A nanobody against an AMP-binding enzyme from Enterobacterales

Target sequence: MQIAKIYSLELENILSTYRGVREVAVIPTPSPVYGEEPVAFIVPDGQHHLTSEEILDWLKVKIARFKLPARIIFTRALPRTHNGKVSKQQLKTRLAESIITLSTEDKK

Starting nanobody sequence: QVQLVESGGGLVQAGGSLRLSCAASGFILNVIMLAWYRQAPGKEREWVAAILASNGRAKYADSVKGRFTISRDNAKNTVYLQMNSLKPEDTAVYYCYVFADDNYWGQGTQVTVSA

Computed backbone of the complex, before any changes:
Amino acid sequence: MQIAKIYSLELENILSTYRGVREVAVIPTPSPVYGEEPVAFIVPDGQHHLTSEEILDWLKVKIARFKLPARIIFTRALPRTHNGKVSKQQLKTRLAESIITLSTEDKK
Amino acid sequence: QVQLVESGGGLVQAGGSLRLSCAASGFILNVIMLAWYRQAPGKEREWVAAILASNGRAKYADSVKGRFTISRDNAKNTVYLQMNSLKPEDTAVYYCYVFADDNYWGQGTQVTVSA
Repeated sequence: MQIAKIYSLELENILSTYRGVREVAVIPTPSPVYGEEPVAFIVPDGQHHLTSEEILDWLKVKIARFKLPARIIFTRALPRTHNGKVSKQQLKTRLAESIITLSTEDKK
Repeated sequence: QVQLVESGGGLVQAGGSLRLSCAASGFILNVIMLAWYRQAPGKEREWVAAILASNGRAKYADSVKGRFTISRDNAKNTVYLQMNSLKPEDTAVYYCYVFADDNYWGQGTQVTVSA
């Protein structure tokens, strides 16, 4: 089992217990220090106000600093395969396209 | 296990050029993005350039824009970094990265730019 997979599942399990989080998926991304670091996609339940700062502050007392998500992204829904499982491949695609399309200077 | 292998690094004088290549030792499933990172001594690894596998759209760090060009050979899943007008500040170990079903890092190739 890959370290990134174990790390992602641990973080998903913890984040799913935070009040107001309906769903969560964690994607490993490149890290300057640790090889890879997590990006968390969170679907709010719509009943609670959620911020990245609040969730990160809550996490800091529960897990080691290097395991903290580098980024939290709120979304209305997680993409799914035909079998109903969350599609991390589609999340990776969304993340990569978001990163690259943010600058008009990349159009050549 | 698939490994990424960088090549093309070396010593070059300021104003010179180098072309880095990165090849996989085996097949990589569902490549989404390929990228170059670099790490200078005593500094954190920083992103340099990335290219989307789907459409070839690329993005560059401000420090290298206009001087470096990332490109890809779709048939071989090989990524290149053409580095022109090199500066001493470009001295670093350059790492290839592939973002796919699994994520892969290369072991790095040294680029040294002398004044």

The site on the enzyme had two parts: a helical face running from Q89 to K107, and a strand-and-loop region that included P28, T29, P30, P32 and E36. In the starting design, the binder's CDR1 and CDR2 lay against the helical face, while CDR3 reached both parts. All structures and binding effects described here were predicted by computation, not measured. Residues are numbered sequentially along each chain rather than by an antibody scheme. Each variant was made from the best design so far, the incumbent, and compared with it.

Introduced into the binder, F99→K gave a predicted affinity that was severely compromised. The CDR3 phenylalanine had packed against target K92 and A96, and with lysine no reliable pose emerged. A positive charge was probably ill suited to a nonpolar contact beside another lysine.

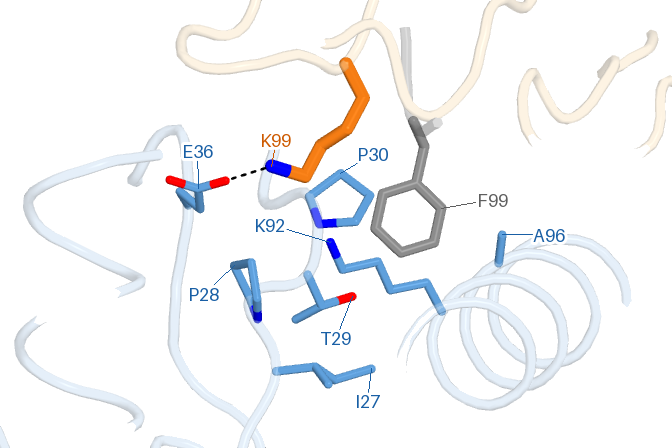
F99→K near target K92 and A96, with the old side chain in gray, the new one in orange and target residues in blue. In every panel, a dashed line is a polar contact in that particular model; the description keeps to bonds found in a majority of the models.

In the variant with Y97→F and N103→S, the modelled bond with the target was about as strong as in the incumbent. Both CDR3 residues kept a hold: phenylalanine rested on target P30 as tyrosine had, and serine still hydrogen-bonded to target E36. The asparagine's bonds to target K92 and the P28 backbone were lost, which suggested that they, like the tyrosine hydroxyl, were dispensable. The incumbent was retained.

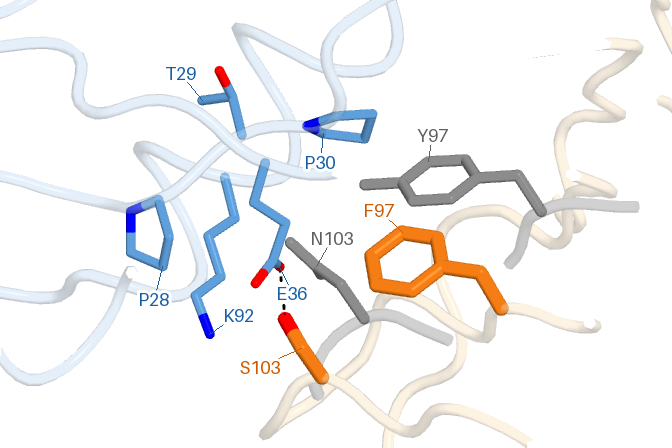
Y97→F and N103→S with target P28, P30, E36 and K92.

For I32→Q with L52→I, the predicted binding outlook was strongly negative. In CDR1, I32 had packed on target Q89, K92 and T93; in CDR2, L52 had covered target A96 and I100. The variant could not be placed with confidence. Either the added polarity at 32 or the altered branching at 52 could have spoiled the fit against the helix.

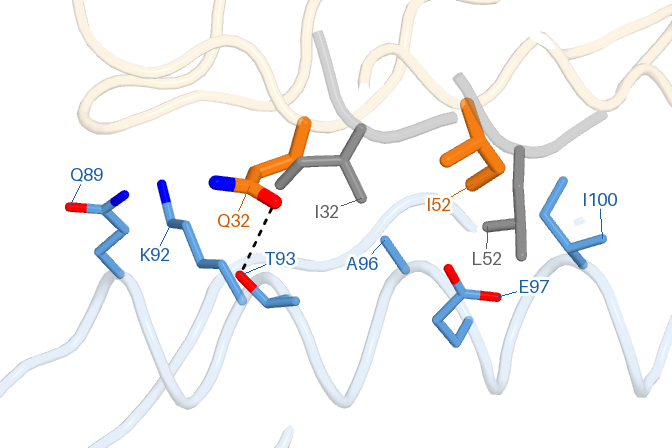
I32→Q and L52→I with target Q89, K92, T93, A96 and I100.

With Y97→W in the binder, predicted affinity was essentially conserved. The larger ring lay on target P30 just as tyrosine had, while binder N103 lost its hydrogen bond to target K92. Extra aromatic surface apparently earned nothing here, and the incumbent stayed.

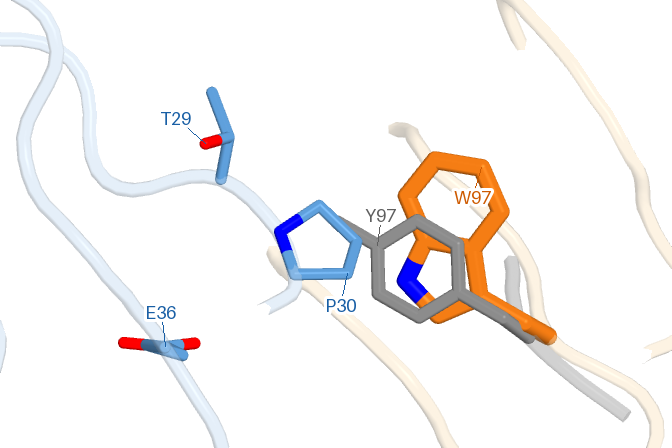
Y97→W beside target T29, P30 and E36.

The variant carrying S54→T and F99→M was predicted to bind about as tightly as the incumbent. Neither serine nor threonine at CDR2 position 54 made a lasting contact. Methionine kept the phenylalanine's packing on target K92 but not on A96, so a flexible nonpolar chain seemed an adequate substitute for the ring. Neither mutation was kept.

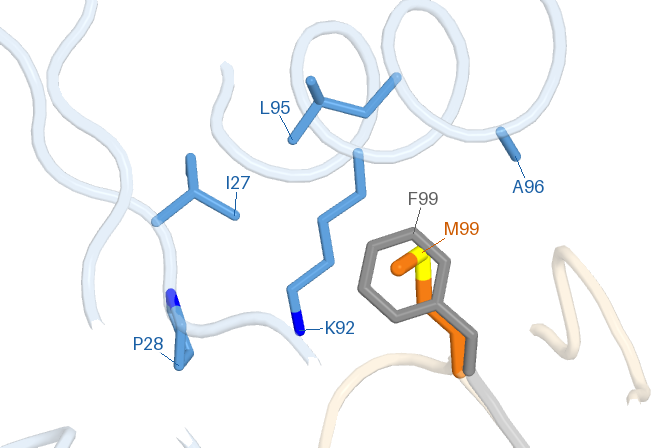
F99→M near target K92, L95 and A96.

The computed outlook for I51→W with N103→K was very poor. Binder I51 in CDR2 had only grazed target I100, whereas N103 had hydrogen-bonded to target P28, E36 and K92. No dependable pose was found. Lysine may have been too long for that polar niche, or repelled by target K92, but tryptophan could equally have distorted CDR2.

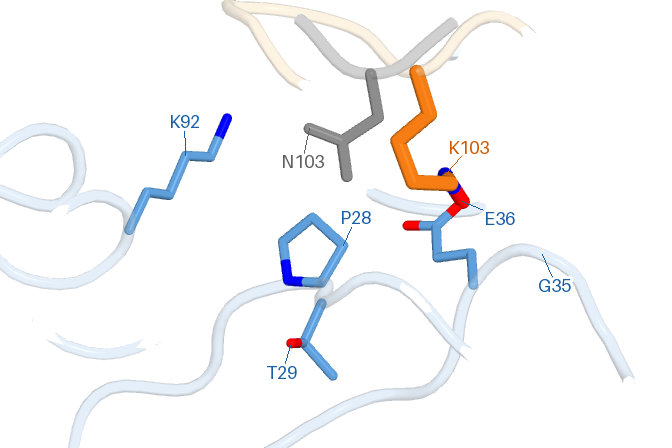
N103→K among target P28, E36 and K92.

Introduced together, A50→L and F99→W left predicted affinity about where it was. Leucine in CDR2 turned a glancing contact with target I100 into real packing. Tryptophan extended beyond target K92 and A96 to T29, P30 and L95, and binder Y37 met target P32. However, binder M33 lost target A96 and I100, and binder I32 lost target Q89. Gains and losses may have cancelled, and the incumbent stood.

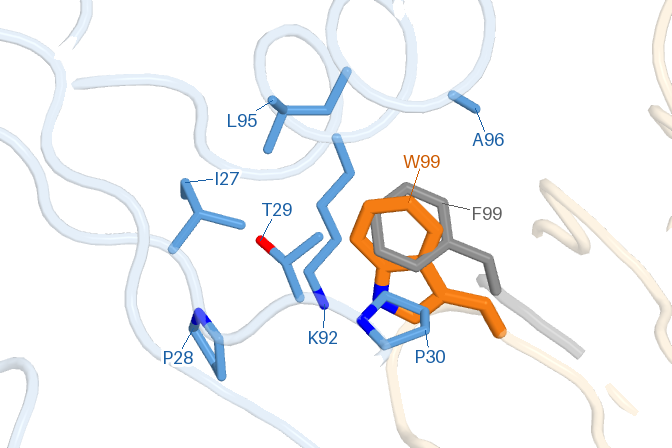
F99→W with target T29, P30, K92, L95 and A96.

In the variant with R57→K and F99→W, the modelled bond was again comparable to the incumbent's. Tryptophan spread across both parts of the site, this time reaching target I27 too. Lysine in CDR2 only brushed target I100 and T101, where arginine had packed, and binder N103 lost its bonds to target P28 and K92. With no net benefit, the pair was dropped.

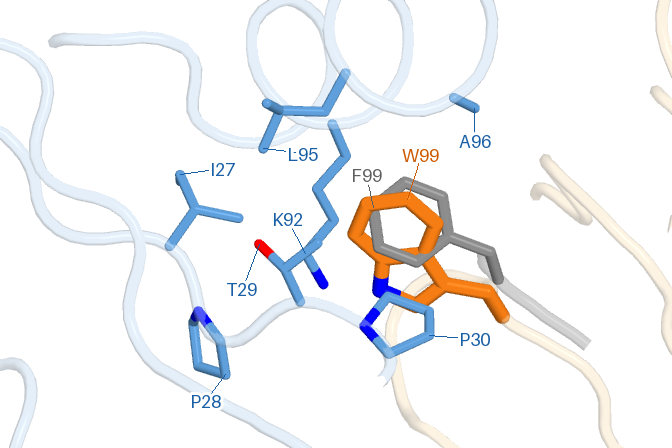
F99→W with target I27, T29, P30, K92, L95 and A96.

For Y97→Q with D101→E, the predicted outlook was strongly positive. Glutamine still packed on target P30, and glutamate preserved the aspartate's backbone hydrogen bond to target K92. The differences lay nearby: binder Y37 gained target P32, and binder F99 and N103 gained target T29, although N103 lost its bond to K92. A slimmer residue at 97 may have let the binder settle closer to the strand and loop, but the two mutations could not be credited separately. This variant became the incumbent.

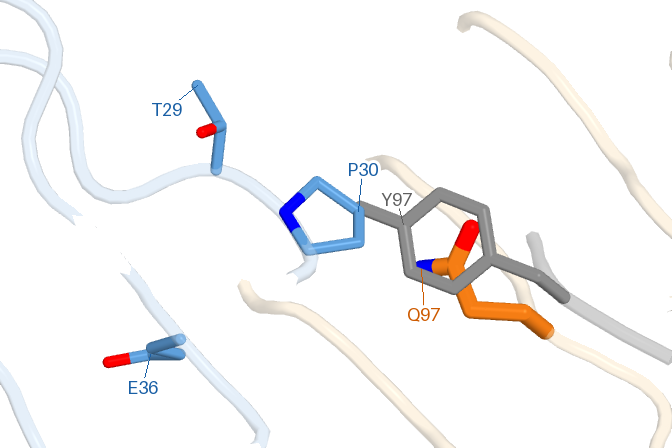
Y97→Q beside target T29, P30 and E36.

Introduced into this binder, A100→M lowered the predicted affinity. The CDR3 alanine had hydrogen-bonded through its backbone to target K92, whereas methionine scarcely reached that residue, and binder F99 slipped off target T29. The larger side chain probably disturbed the loop's backbone while offering no packing in return.

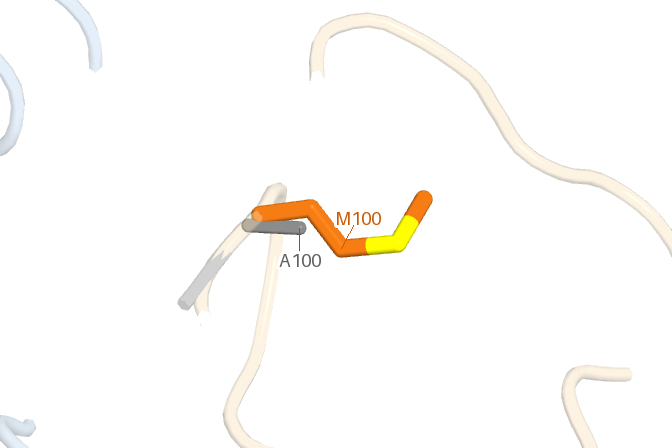
A100→M, with no target residue close enough to be drawn.

The variant with Q97→I and A100→Q was predicted to bind far more weakly than the incumbent. Binder Q97 had rested on target P30 and A100 had bonded to target K92, but now the pose was uncertain. This was consistent with position 100 disfavoring larger residues, although the branched isoleucine might also have contributed.

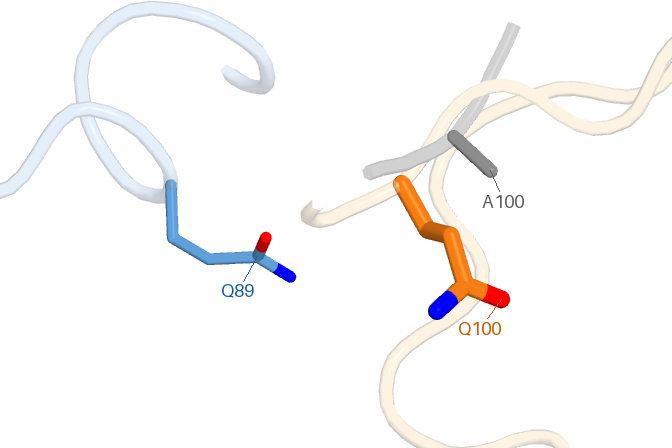
A100→Q near target Q89.

The computed outlook for A58→P with N103→Y was sharply negative. Binder A58 in CDR2 had been marginal to target I100, while N103 had nestled against target T29 and P30 and hydrogen-bonded to P28 and E36. No convincing complex formed in the prediction. Tyrosine may have overfilled this space, or proline may have disrupted the CDR2 backbone.

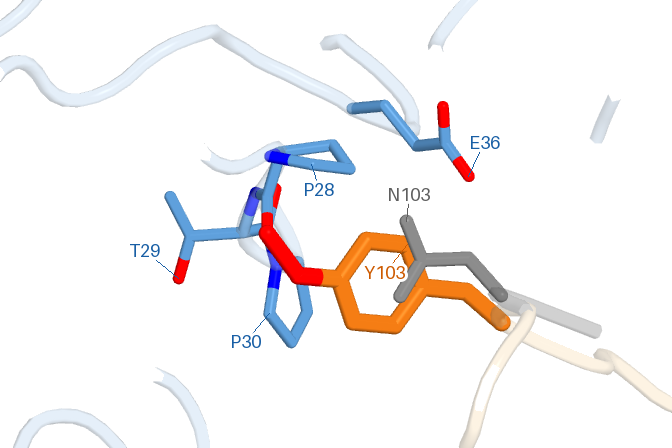
N103→Y among target P28, T29, P30 and E36.

Placed in the binder together, K59→R and F99→W gave much the same predicted affinity. Arginine in CDR2 kept the lysine's hydrogen bond to the target I99 backbone and its packing on I100, exchanging target S103 for L102. Tryptophan added target L95, and binder N30 traded packing on target Q89 for a backbone hydrogen bond. Binder N103, however, lost its hold on target P28 and T29. Once more, tryptophan's wider reach came with losses elsewhere, and the incumbent remained.

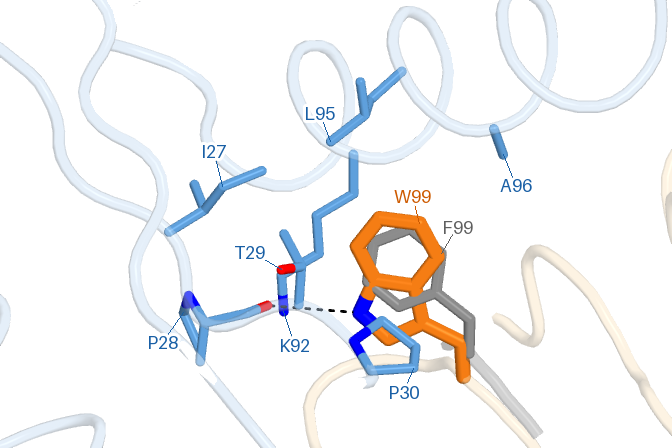
F99→W with target T29, P30, K92, L95 and A96.

In the variant with M33→L and A100→Q, the modelled bond was much weaker than in the incumbent. The CDR1 methionine's packing on target A96 and I100 and the alanine's bond to target K92 gave way to an unresolved pose. Glutamine at 100 had now appeared in both of these poorly posed pairings, making it the likelier cause, though leucine was not cleared.

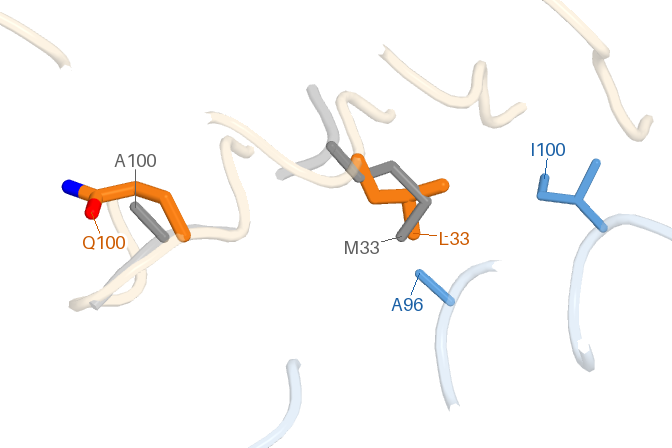
M33→L and A100→Q, with target A96 and I100.

For I32→M alone, the predicted outlook was strongly unfavorable. Isoleucine had packed on target Q89 and K92, and methionine shifted to K92 and T93. So modest a change in contacts did not explain so large a loss. Together with the earlier glutamine variant, it hinted that the position needed isoleucine's compact, branched shape.

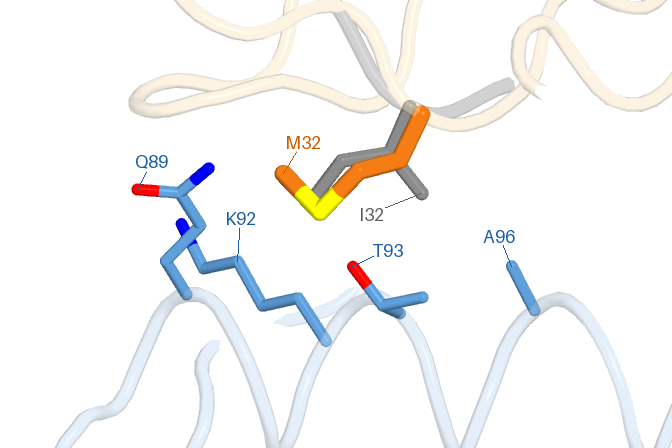
I32→M against target Q89, K92 and T93.

Introduced into the binder, N30→D and G56→D improved the predicted affinity. In CDR1, aspartate packed on target Q89 as asparagine had. In CDR2, the new aspartate just reached target K108, where glycine had made no steady contact. Added negative charge may have suited the lysine-bearing helical region, but the contacts changed little and neither mutation was isolated. Both were carried into the new incumbent.

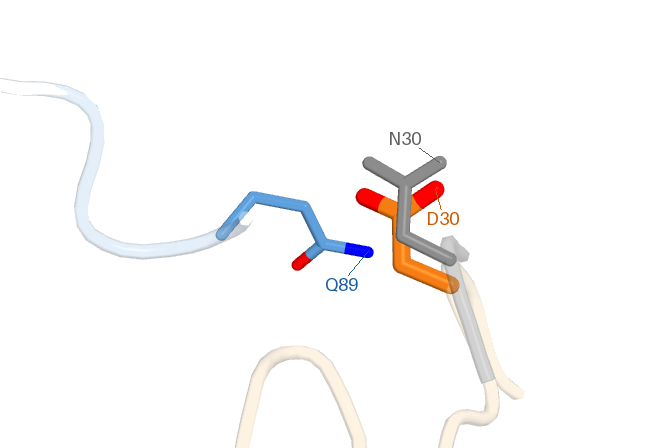
N30→D beside target Q89.

In the K59→H variant, the modelled bond with the target was stronger than in the incumbent. Histidine kept the packing on target I100 but gave up the hydrogen bond to the I99 backbone, and the pose shifted. Binder M33 gained target I99, and framework W47 gained target S103 and T104. Meanwhile binder D30 left target Q89, L52 left target A96, and R57 left target I100. A compact ring may have allowed a seating that the long lysine and arginine did not. The mutation was kept.

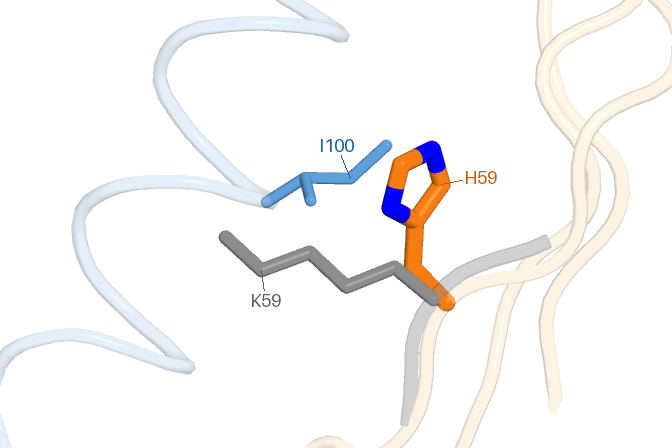
K59→H beside target I100, with the old binder laid onto the new pose.

This variant was the best overall. It carried N30→D, G56→D, K59→H, Y97→Q and D101→E, had a confidently modelled interface, and was predicted to bind far better than the starting design.

Final nanobody sequence: QVQLVESGGGLVQAGGSLRLSCAASGFILDVIMLAWYRQAPGKEREWVAAILASNDRAHYADSVKGRFTISRDNAKNTVYLQMNSLKPEDTAVYYCQVFAEDNYWGQGTQVTVSA

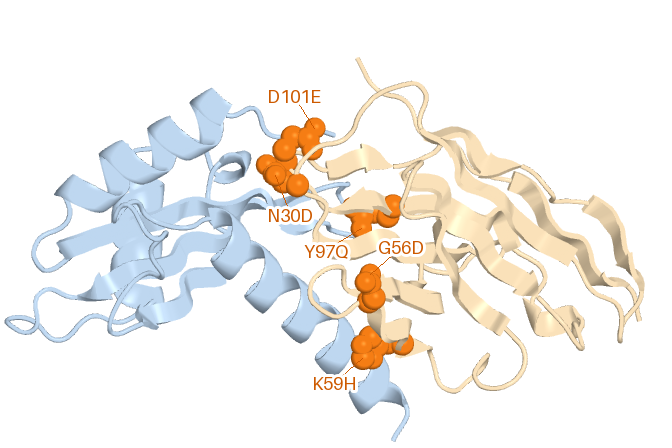
The whole final complex, with the target in pale blue, the binder in pale orange and the side chains that differ from the start as orange spheres.

The predictions favored a binder that spanned both parts of the site. On the helical face, they favored isoleucine at binder position 32 against target Q89 and K92, with M33, L52 and H59 gathered around target I100 and W47 on target S103 and T104. Binder position 99 bridged target P30, K92 and A96 and needed a nonpolar side chain; phenylalanine sufficed, and variants with methionine or tryptophan did no better. Position 100 was best left as alanine, its backbone bonded to target K92.

On the strand and loop, the predictions favored glutamine at binder position 97, paired with E101, and a small polar residue at 103 bonded to target E36. Framework Y37, R45 and W105 closed around target P32. Aspartates at binder positions 30 and 56 helped as a pair, although binder D102 remained near the like-charged target E36, an untested liability. The changes to avoid were lysine at binder position 99, replacement of I32, larger residues at 100 and, less certainly, long or bulky residues at 103.